# A Nanobody Against AMP Nucleosidase

A phenylalanine stood out on a short, largely hydrophobic strand of AMP nucleosidase from *Denitratisoma oestradiolicum*. In the starting model, a nanobody's CDR3 ran alongside this strand, while its CDR2 and framework covered neighboring loops and a helix.

Target sequence: MNVADAFVCLPGGIGTLDEIFNVLAGARMGLHQKKIALLDIDGFFKSLVCFLGEMVEKGFLKKRYFDELIVEQDVLRLLERIR

Starting nanobody: QVQLVESGGGLVQAGDSLRLSCAASGRTSSNNAYGWFRQALGKEREFVAVIIGSDSNTYYTDSVKGRFTISRDNAKNTVYLQMNSLKPEDTAVYYCARFPGDGVMMLRGPGELLYWGQGTQVTVSS

Backbone model:
Amino acid sequence: MNVADAFVCLPGGIGTLDEIFNVLAGARMGLHQKKIALLDIDGFFKSLVCFLGEMVEKGFLKKRYFDELIVEQDVLRLLERIR
Amino acid sequence: QVQLVESGGGLVQAGDSLRLSCAASGRTSSNNAYGWFRQALGKEREFVAVIIGSDSNTYYTDSVKGRFTISRDNAKNTVYLQMNSLKPEDTAVYYCARFPGDGVMMLRGPGELLYWGQGTQVTVSS
């Protein structure tokens, strides 16, 4: 698996959230080890990231999966982190 | 292969309006996300605006909110940037860029997330 294999998530609606959770669940289940990045334009994903943090605090999500999530507001900076 | 051609740049005065066009050819989809970026002389390329999906969700960098509008015409495979109330600080080469999709995108191999146009110069004199 090369370094460029990653998931990049754009702002979107319920269908996009469905895809995001599918990718997160797949990583947690060991179906893939790809980087997962949210392009947080204008803070779009702020509430989602906050809620994922609550899941960690309450024991529903392991901290390592949350800490590996890449969240960047700038697309060019995001591209550097997924390399 | 995707080709993006920007047009509509030029020299204008502060307070003027200008509309940039980005014509896309090759493999395109109504679901592709498109963005506008700009690069002023001596600076890094920066995000300006993005339009995501066929339902026209749009996002802007703070310095252009309320002045710039990104839009698309899927029948013409063309993305626009309407720039109103232009300021000298908006002077830059404007680049159109295409994302490979509009939701969760998987990058495979060494391919790039963004496909870039050649750019069009916008100069705003005071």
């Amino acid at each position: 698996m090369n370094v460029a294999d990653a998931f990049v998530c754009l702002p979107g609606g319920i269908g996009t959230l469905d895809e995001i959770f599918n990718v997160l669940a797949g990583a947690r289940m060991g179906l893939h080890q790809k980087k997962i990045a949210l392009l947080d334009i204008d803070g779009f994903f702020k509430s989602l990231v906050c809620f994922l943090g609550e899941m960690v605090e309450k024991g529903f999500l392991k901290k390592r999966y949350f800490d590996e999530l890449i969240v960047e507001q700038d697309v060019l900076r995001l591209l550097e982190r997924i390399r | 292969q995707v080709q993006l051609v920007e047009s509509g740049g030029g020299l204008v005065q502060a307070g003027d309006s200008l509309r940039l066009s980005c014509a896309a050819s090759g493999r395109t989809s109504s679901n592709n996300a498109y963005g506008w970026f700009r690069q002023a002389l001596g600076k890094e390329r920066e995000f300006v605006a993005v339009i995501i999906g066929s339902d026209s969700n749009t996002y802007y960098t703070d310095s252009v909110k309320g002045r710039f509008t990104i839009s698309r015409d899927n029948a013409k495979n063309t993305v626009y940037l309407q720039m109103n109330s232009l300021k000298p600080e908006d002077t830059a080469v404007y680049y159109c860029a295409r994302f490979p999709g509009d939701g969760v995108m998987m990058l495979r191999g060494p391919g790039e997330l963004l496909y870039w146009g050649q750019g069009t110069q916008v100069t705003v004199s005071s």

All structures and effects on binding were computed, and none was tested experimentally. Numbering runs sequentially along each chain. Each variant was built on and compared with the incumbent, the best design up to that point.

## 1. A33G/I52F/F99E/P110G

Binder Phe99 lay against target Leu10, Leu39 and Val75, and Ile52 against Leu10 and Pro11. Ala33 and Pro110 only grazed target Leu10 and Ala4, respectively. The variant was predicted to bind far worse, and no reliable complex emerged. A carboxylate in Phe99's hydrophobic surroundings was a plausible cause among the four changes.

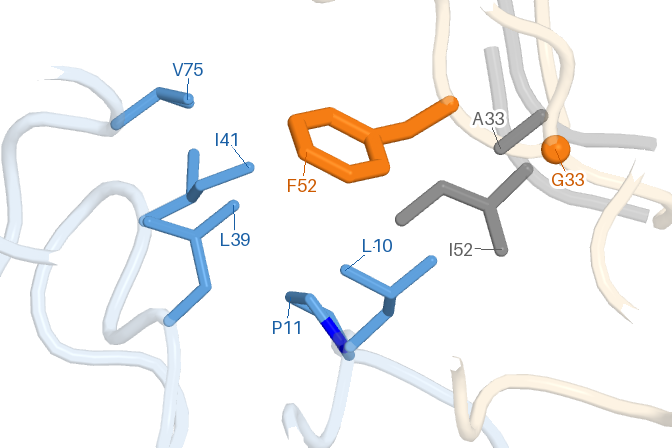
I52F and A33G near target Leu10, Pro11 and Ile41, with old side chains gray, new ones orange and target residues blue. The close-ups each come from a single predicted structure, whose polar contacts are dashed; the text follows the consensus of the predictions, so the two can differ.

## 2. F99L/M106L

Phe99 changed again, together with Met106, which rested on target Phe7 and Lys34. These mutations were predicted to be very harmful, leaving the binder's placement uncertain. Both kept hydrophobic character, so shape probably mattered, perhaps that of the broad ring at 99.

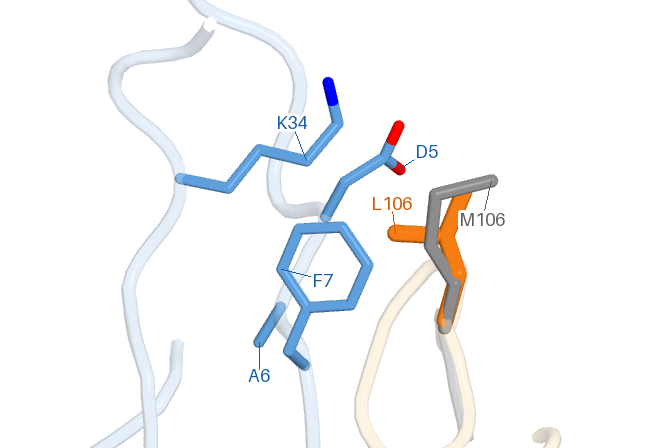
M106L beside target Phe7 and Lys34.

## 3. M105I/G109S

Binder Met105 paired its backbone with target Val8 and touched Val8 and Leu10; Gly109 hydrogen-bonded through its backbone to target Asp5. Predicted to bind far better, this variant became the incumbent.

Ile105 kept the pairing and the Leu10 contact. Ser109 had no consistent partner, but binder Pro110 now reached target Ile82 and Arg83. Isoleucine's β-branching may have favored an extended strand, though either mutation could have supplied the gain.

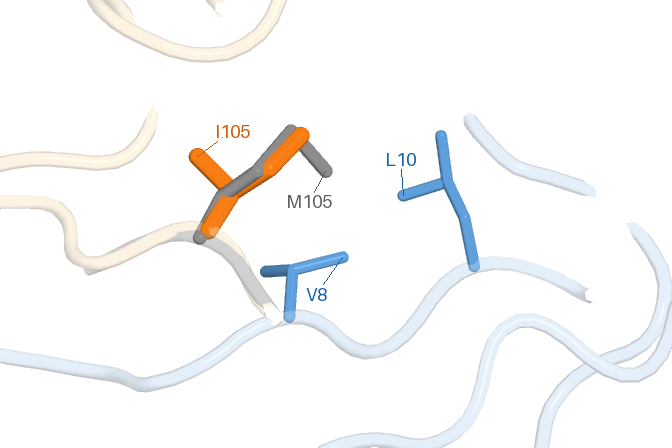
M105I beside target Val8 and Leu10.

## 4. Y59W/L113I

Binder Tyr59 covered target Pro11, Ile41 and Asp42, while Leu113 sat between target Val8 and Leu79. The pair was predicted to be harmful. Trp59 added target Phe44 and Ile113 kept both partners, but binder Pro110 lost Ile82. Altered branching at 113 may have shifted the loop.

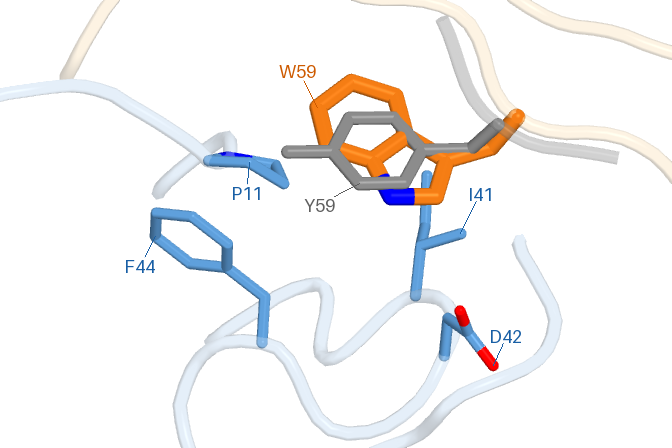
Y59W among target Pro11, Ile41, Asp42 and Phe44.

## 5. L107E/P110L

Binder Leu107 paired with the backbone of target Ala6 and leaned on Val8; Pro110 met target Ile82 and Arg83. Binding was predicted to be much worse. Glu107 touched Phe7 and formed a salt bridge with target Lys34, but lost the pairing, and Leu110 left the helix. The ion pair apparently could not repay these losses.

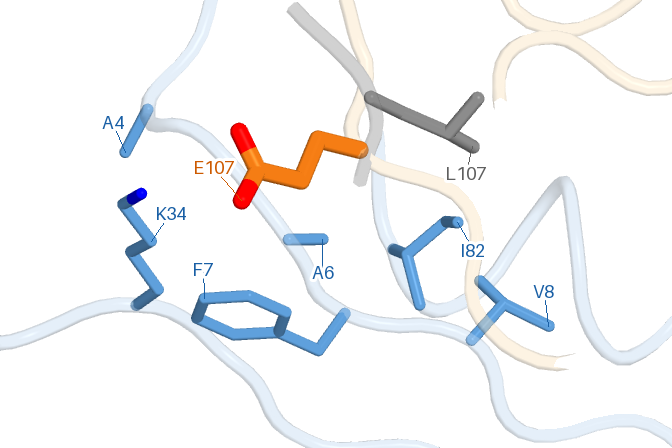
L107E with target Ala6, Phe7, Val8 and Lys34.

## 6. I105M/L107V

Binder Ile105, on target Leu10, reverted to methionine, and Leu107, on target Val8, was shortened. The variant was predicted to bind worse. Both backbone pairings survived and Met105 regained Val8, but Val107 touched only Ala6. Shorter reach, the reversion or both could have been responsible.

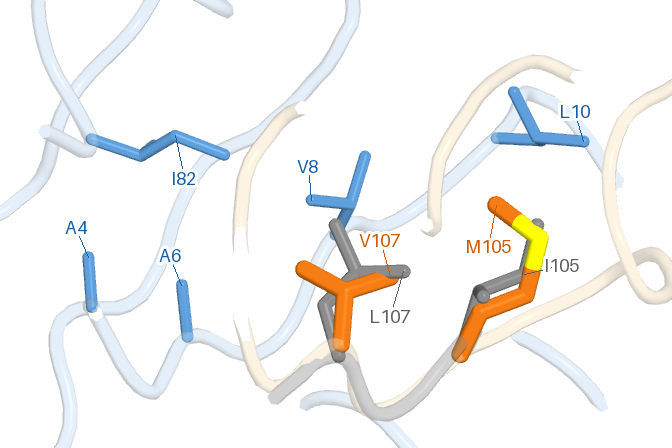
L107V and I105M near target Ala6, Val8 and Leu10.

## 7. I105M/L107F

The same reversion accompanied an aromatic replacement for Leu107, the neighbor of target Val8. This combination was predicted to be harmful too. Phe107 added a backbone bond to target Asp5 and touched Ala6 and Ile82, while binder Pro110 lost Ile82 and Arg83. The ring may have displaced the proline, although Met105 remained a shared suspect.

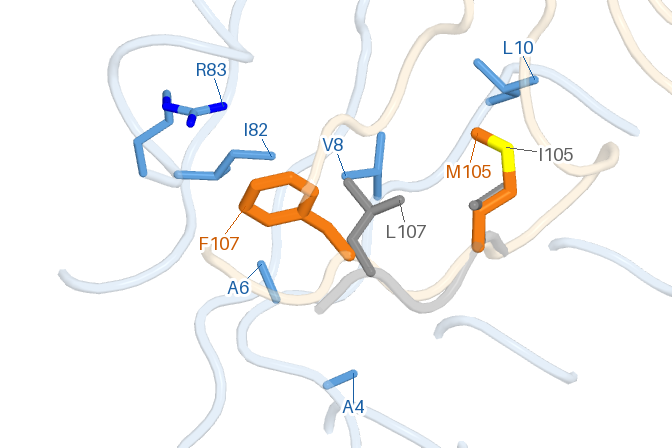
L107F and I105M with target Ala6, Val8, Leu10 and Ile82.

## 8. S54A/L107I

Binder Ser54 had no regular partner, and Leu107 still lay along target Ala6 and Val8. The mutations were predicted to be harmless, with no clear gain, so the incumbent stayed. Ala54 remained free, while Ile107 kept the pairing and touched both target residues, suggesting that either isomer fitted.

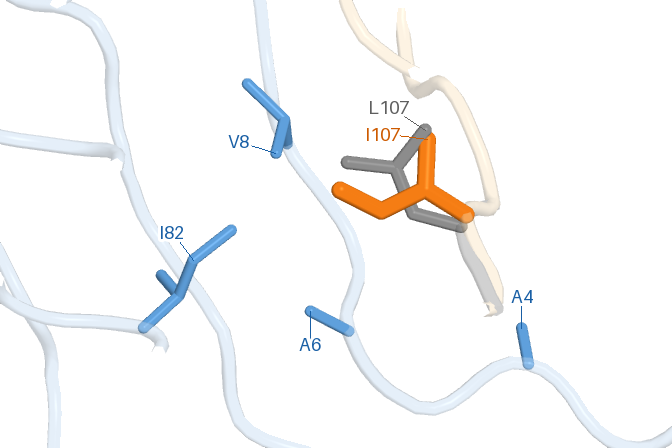
L107I beside target Ala6 and Val8.

## 9. I105P/L107I

Binder Ile105 and Leu107 held the backbone bonds to target Val8 and Ala6. With both replaced, the nanobody was predicted to bind far worse. Those bonds vanished, as did the one from binder Gly103 to target Leu10. Since Ile107 had just been tolerated, proline was the likely culprit: it lacks the amide hydrogen used in strand pairing.

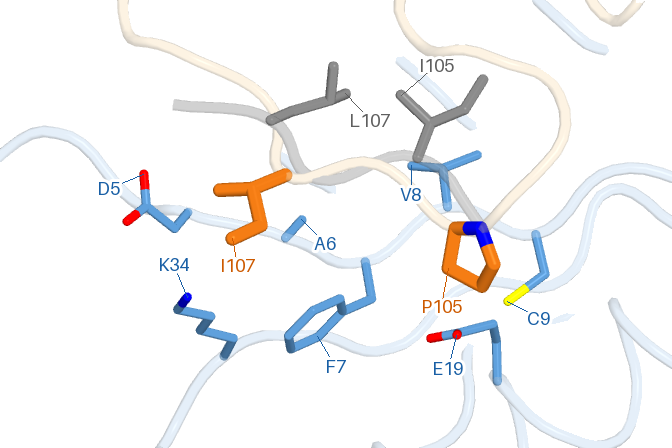
L107I and I105P along the target strand from Asp5 to Cys9.

## 10. G103S/L113M

Binder Gly103 paired with target Leu10, and Leu113 bridged target Val8 and Leu79. The changes were predicted to be strongly harmful. Ser103 added hydrogen bonds to target Thr16 and Glu19, but binder Val104 lost Phe7, Ile20 and its bond to Glu19. Met113 traded its partners for target Arg83, possibly a costly loss of hydrophobic packing.

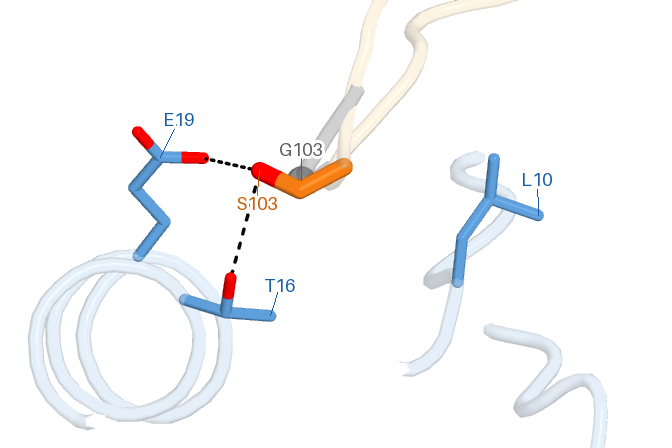
G103S near target Leu10, Thr16 and Glu19.

## 11. N57V/L107I

Binder Asn57 made no lasting contact; Leu107 adjoined target Ala6 and Val8. This variant was predicted to bind better and replaced the incumbent. Ile107 touched both residues, and binder Pro110 gained target Leu79. The neutral result of variant 8 hinted that Val57 contributed, but it had no steady contact to explain how.

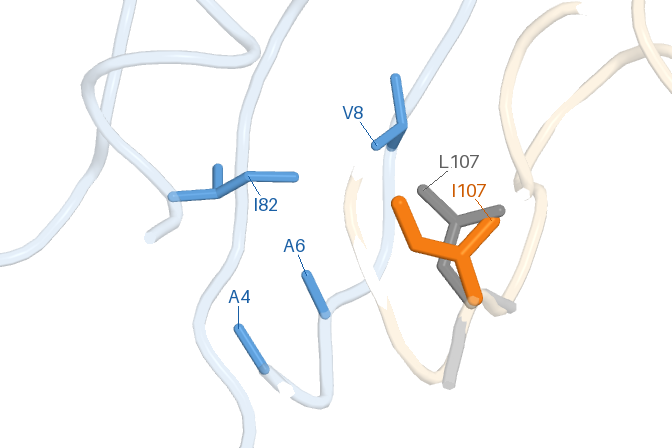
L107I with target Ala6, Val8 and Ile82.

## 12. D102G/E112D

Binder Asp102 merely brushed target Leu10, and Glu112 had no stable partner. Changing them was predicted to be harmful. The contacts stayed the same and offered no explanation, though glycine might have loosened the loop.

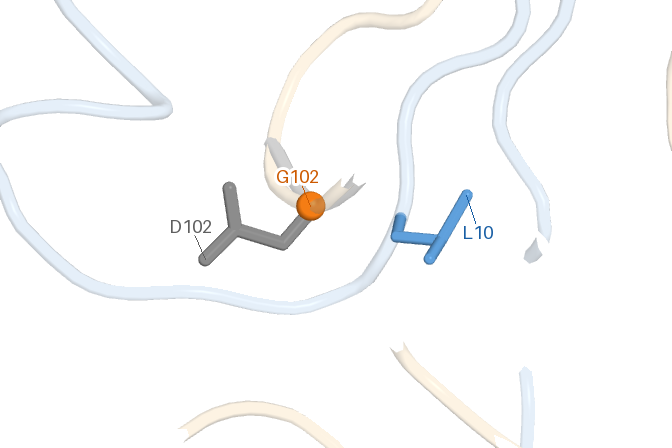
D102G near target Leu10.

## 13. F99I/G103I/S109N/P110S

In the binder, Phe99 touched target Leu10, Leu39 and Val75, and Gly103 paired with Leu10. Ser109 now met target Val3, and Pro110 lay on Leu79, Ile82 and Arg83. The variant was predicted to bind far worse and yielded no dependable model. Like both earlier variants lacking a reliable complex, it had lost Phe99, though never as the sole change.

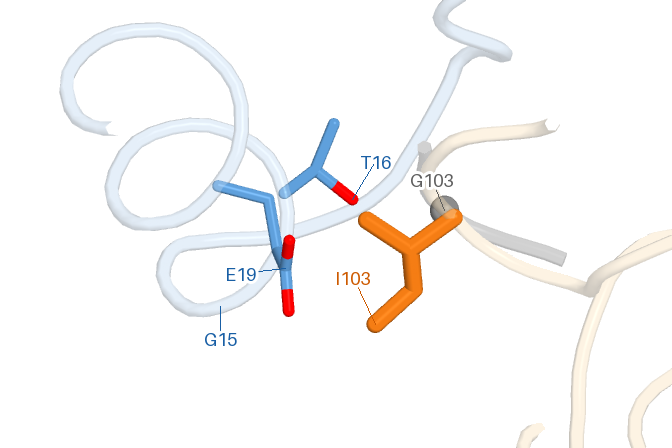
G103I near target Gly15, Thr16 and Glu19.

## 14. T58A/M106P

Binder Thr58 had no consistent contact, while Met106 touched target Phe7 and Lys34. Binding was predicted to be about the same, and the incumbent remained. Pro106 kept Phe7 and gave up Lys34. Backbone groups alternate in direction along a strand, so the amide at 106, unlike that at 105, was probably not needed for pairing.

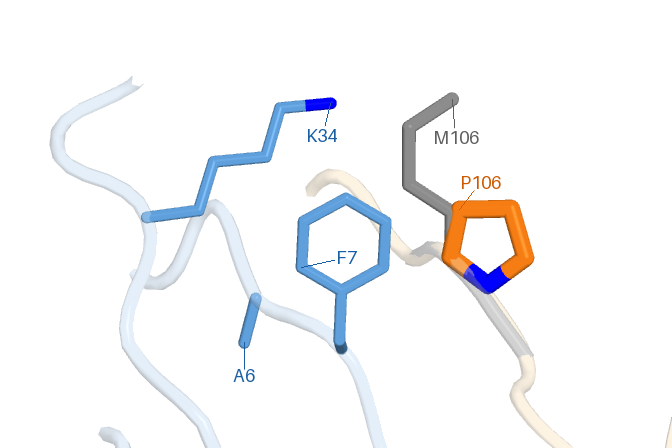
M106P beside target Ala6, Phe7 and Lys34.

## 15. D55E/Y59F/M106P/E112D

Binder Asp55 and Glu112 lacked steady partners. Tyr59 covered target Pro11, Ile41 and Asp42, and Met106 touched Phe7 and Lys34. Together the mutations were predicted to be helpful, and all four were carried forward.

Phe59 added target Phe44, Pro106 kept Phe7, and both acidic residues stayed unengaged. Losing the hydroxyl may have suited this mostly nonpolar patch, but Y59F was not isolated. Trp59 had also reached Phe44, so that contact alone did not ensure a gain.

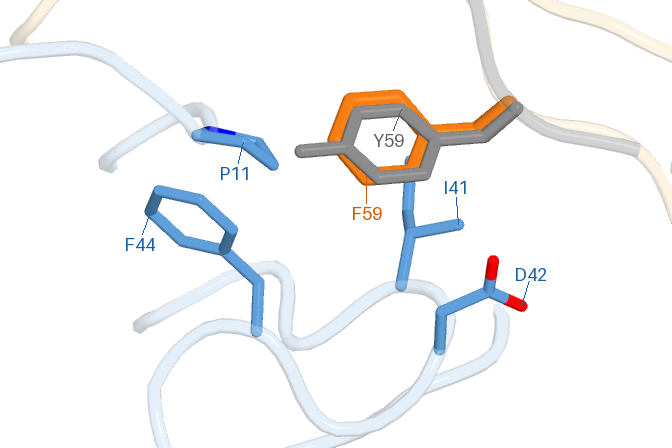
Y59F among target Pro11, Ile41, Asp42 and Phe44.

## 16. A33R/L113M

Binder Ala33 skimmed target Leu10, and Leu113 nestled against target Val8 and Leu79. The result was predicted to bind much worse. Arg33 found no partner and Met113 kept both, so the contacts left the decline unexplained. L113M had also appeared in variant 10, which cast suspicion on it without clearing the bulky arginine.

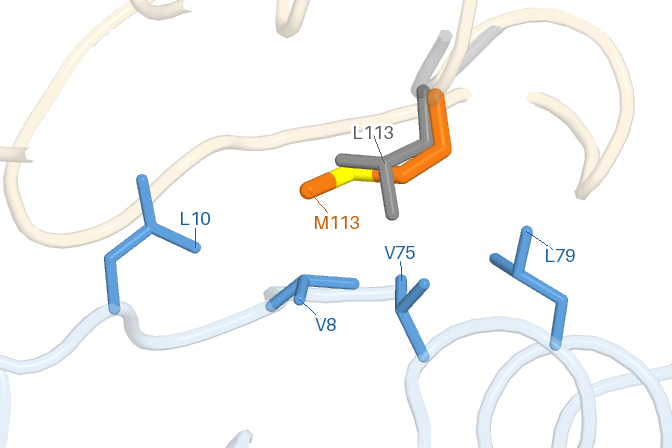
L113M near target Val8 and Leu79.

## 17. G103T/P106W

Binder Gly103 paired with target Leu10, and Pro106 rested on Phe7. The pair was predicted to be harmless but no improvement, and was not retained. Thr103 kept the pairing and hydrogen-bonded to target Thr16, while Trp106 spread over Asp5, Phe7 and Lys34. Binder Val104 lost the same contacts as with Ser103. Gains may have offset losses, or Met113 may have caused most of variant 10's decline.

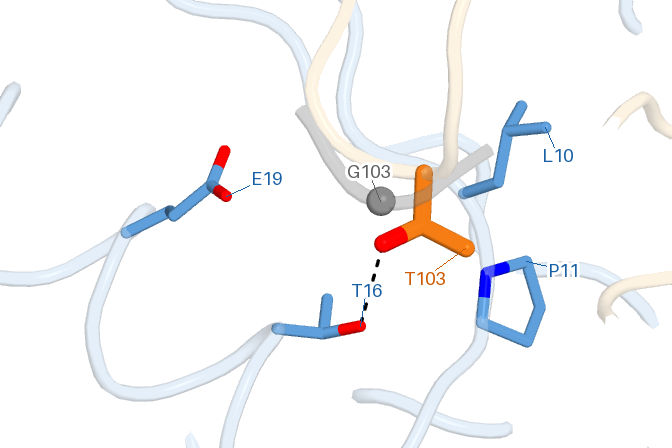
G103T near target Leu10, Thr16 and Glu19.

## What the predictions favor

Variant 15 was the best overall and was predicted to bind far better than the starting nanobody. It carried D55E/N57V/Y59F/M105I/M106P/L107I/G109S/E112D.

Final nanobody: QVQLVESGGGLVQAGDSLRLSCAASGRTSSNNAYGWFRQALGKEREFVAVIIGSESVTFYTDSVKGRFTISRDNAKNTVYLQMNSLKPEDTAVYYCARFPGDGVIPIRSPGDLLYWGQGTQVTVSS

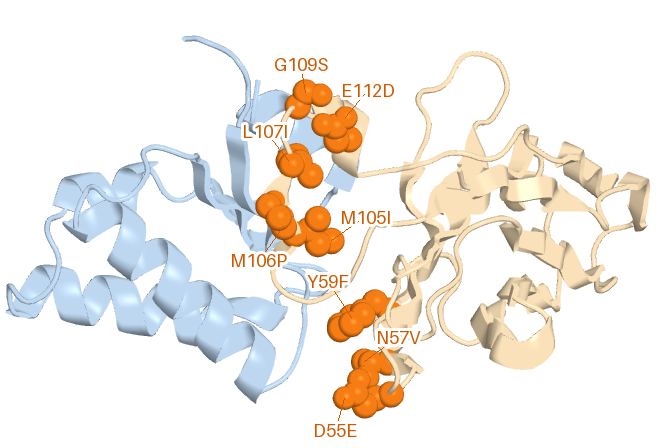
The final complex, with the target pale blue, the binder pale orange and side chains that differ from the start as orange spheres.

The predictions favored a CDR3 that extended the target's sheet, with binder residues 103, 105, 107 and 109 pairing with target Leu10, Val8, Ala6 and Ala4. Branched aliphatic side chains suited this strand: isoleucine at 105, and isoleucine or leucine at 107. Position 106, over target Phe7, accepted methionine, proline or tryptophan. Glycine at 103 appeared to leave room for Val104 against target Phe7, Cys9, Glu19 and Ile20.

Around the strand, the best model placed binder Phe99 on target Leu10 and Leu39, Phe59 on the Pro11 and Ile41 patch, and Pro110 and Leu113 against the helix bearing Leu79. In the framework, Phe37 and Trp116 covered target Val75 and Leu76, and Lys65 formed a salt bridge with target Asp42.

Although mutations were always tested in combination, the predictions argued against replacing Phe99, Pro110 or Leu113, placing proline at 105, or giving up backbone pairing and hydrophobic fit for a new polar contact.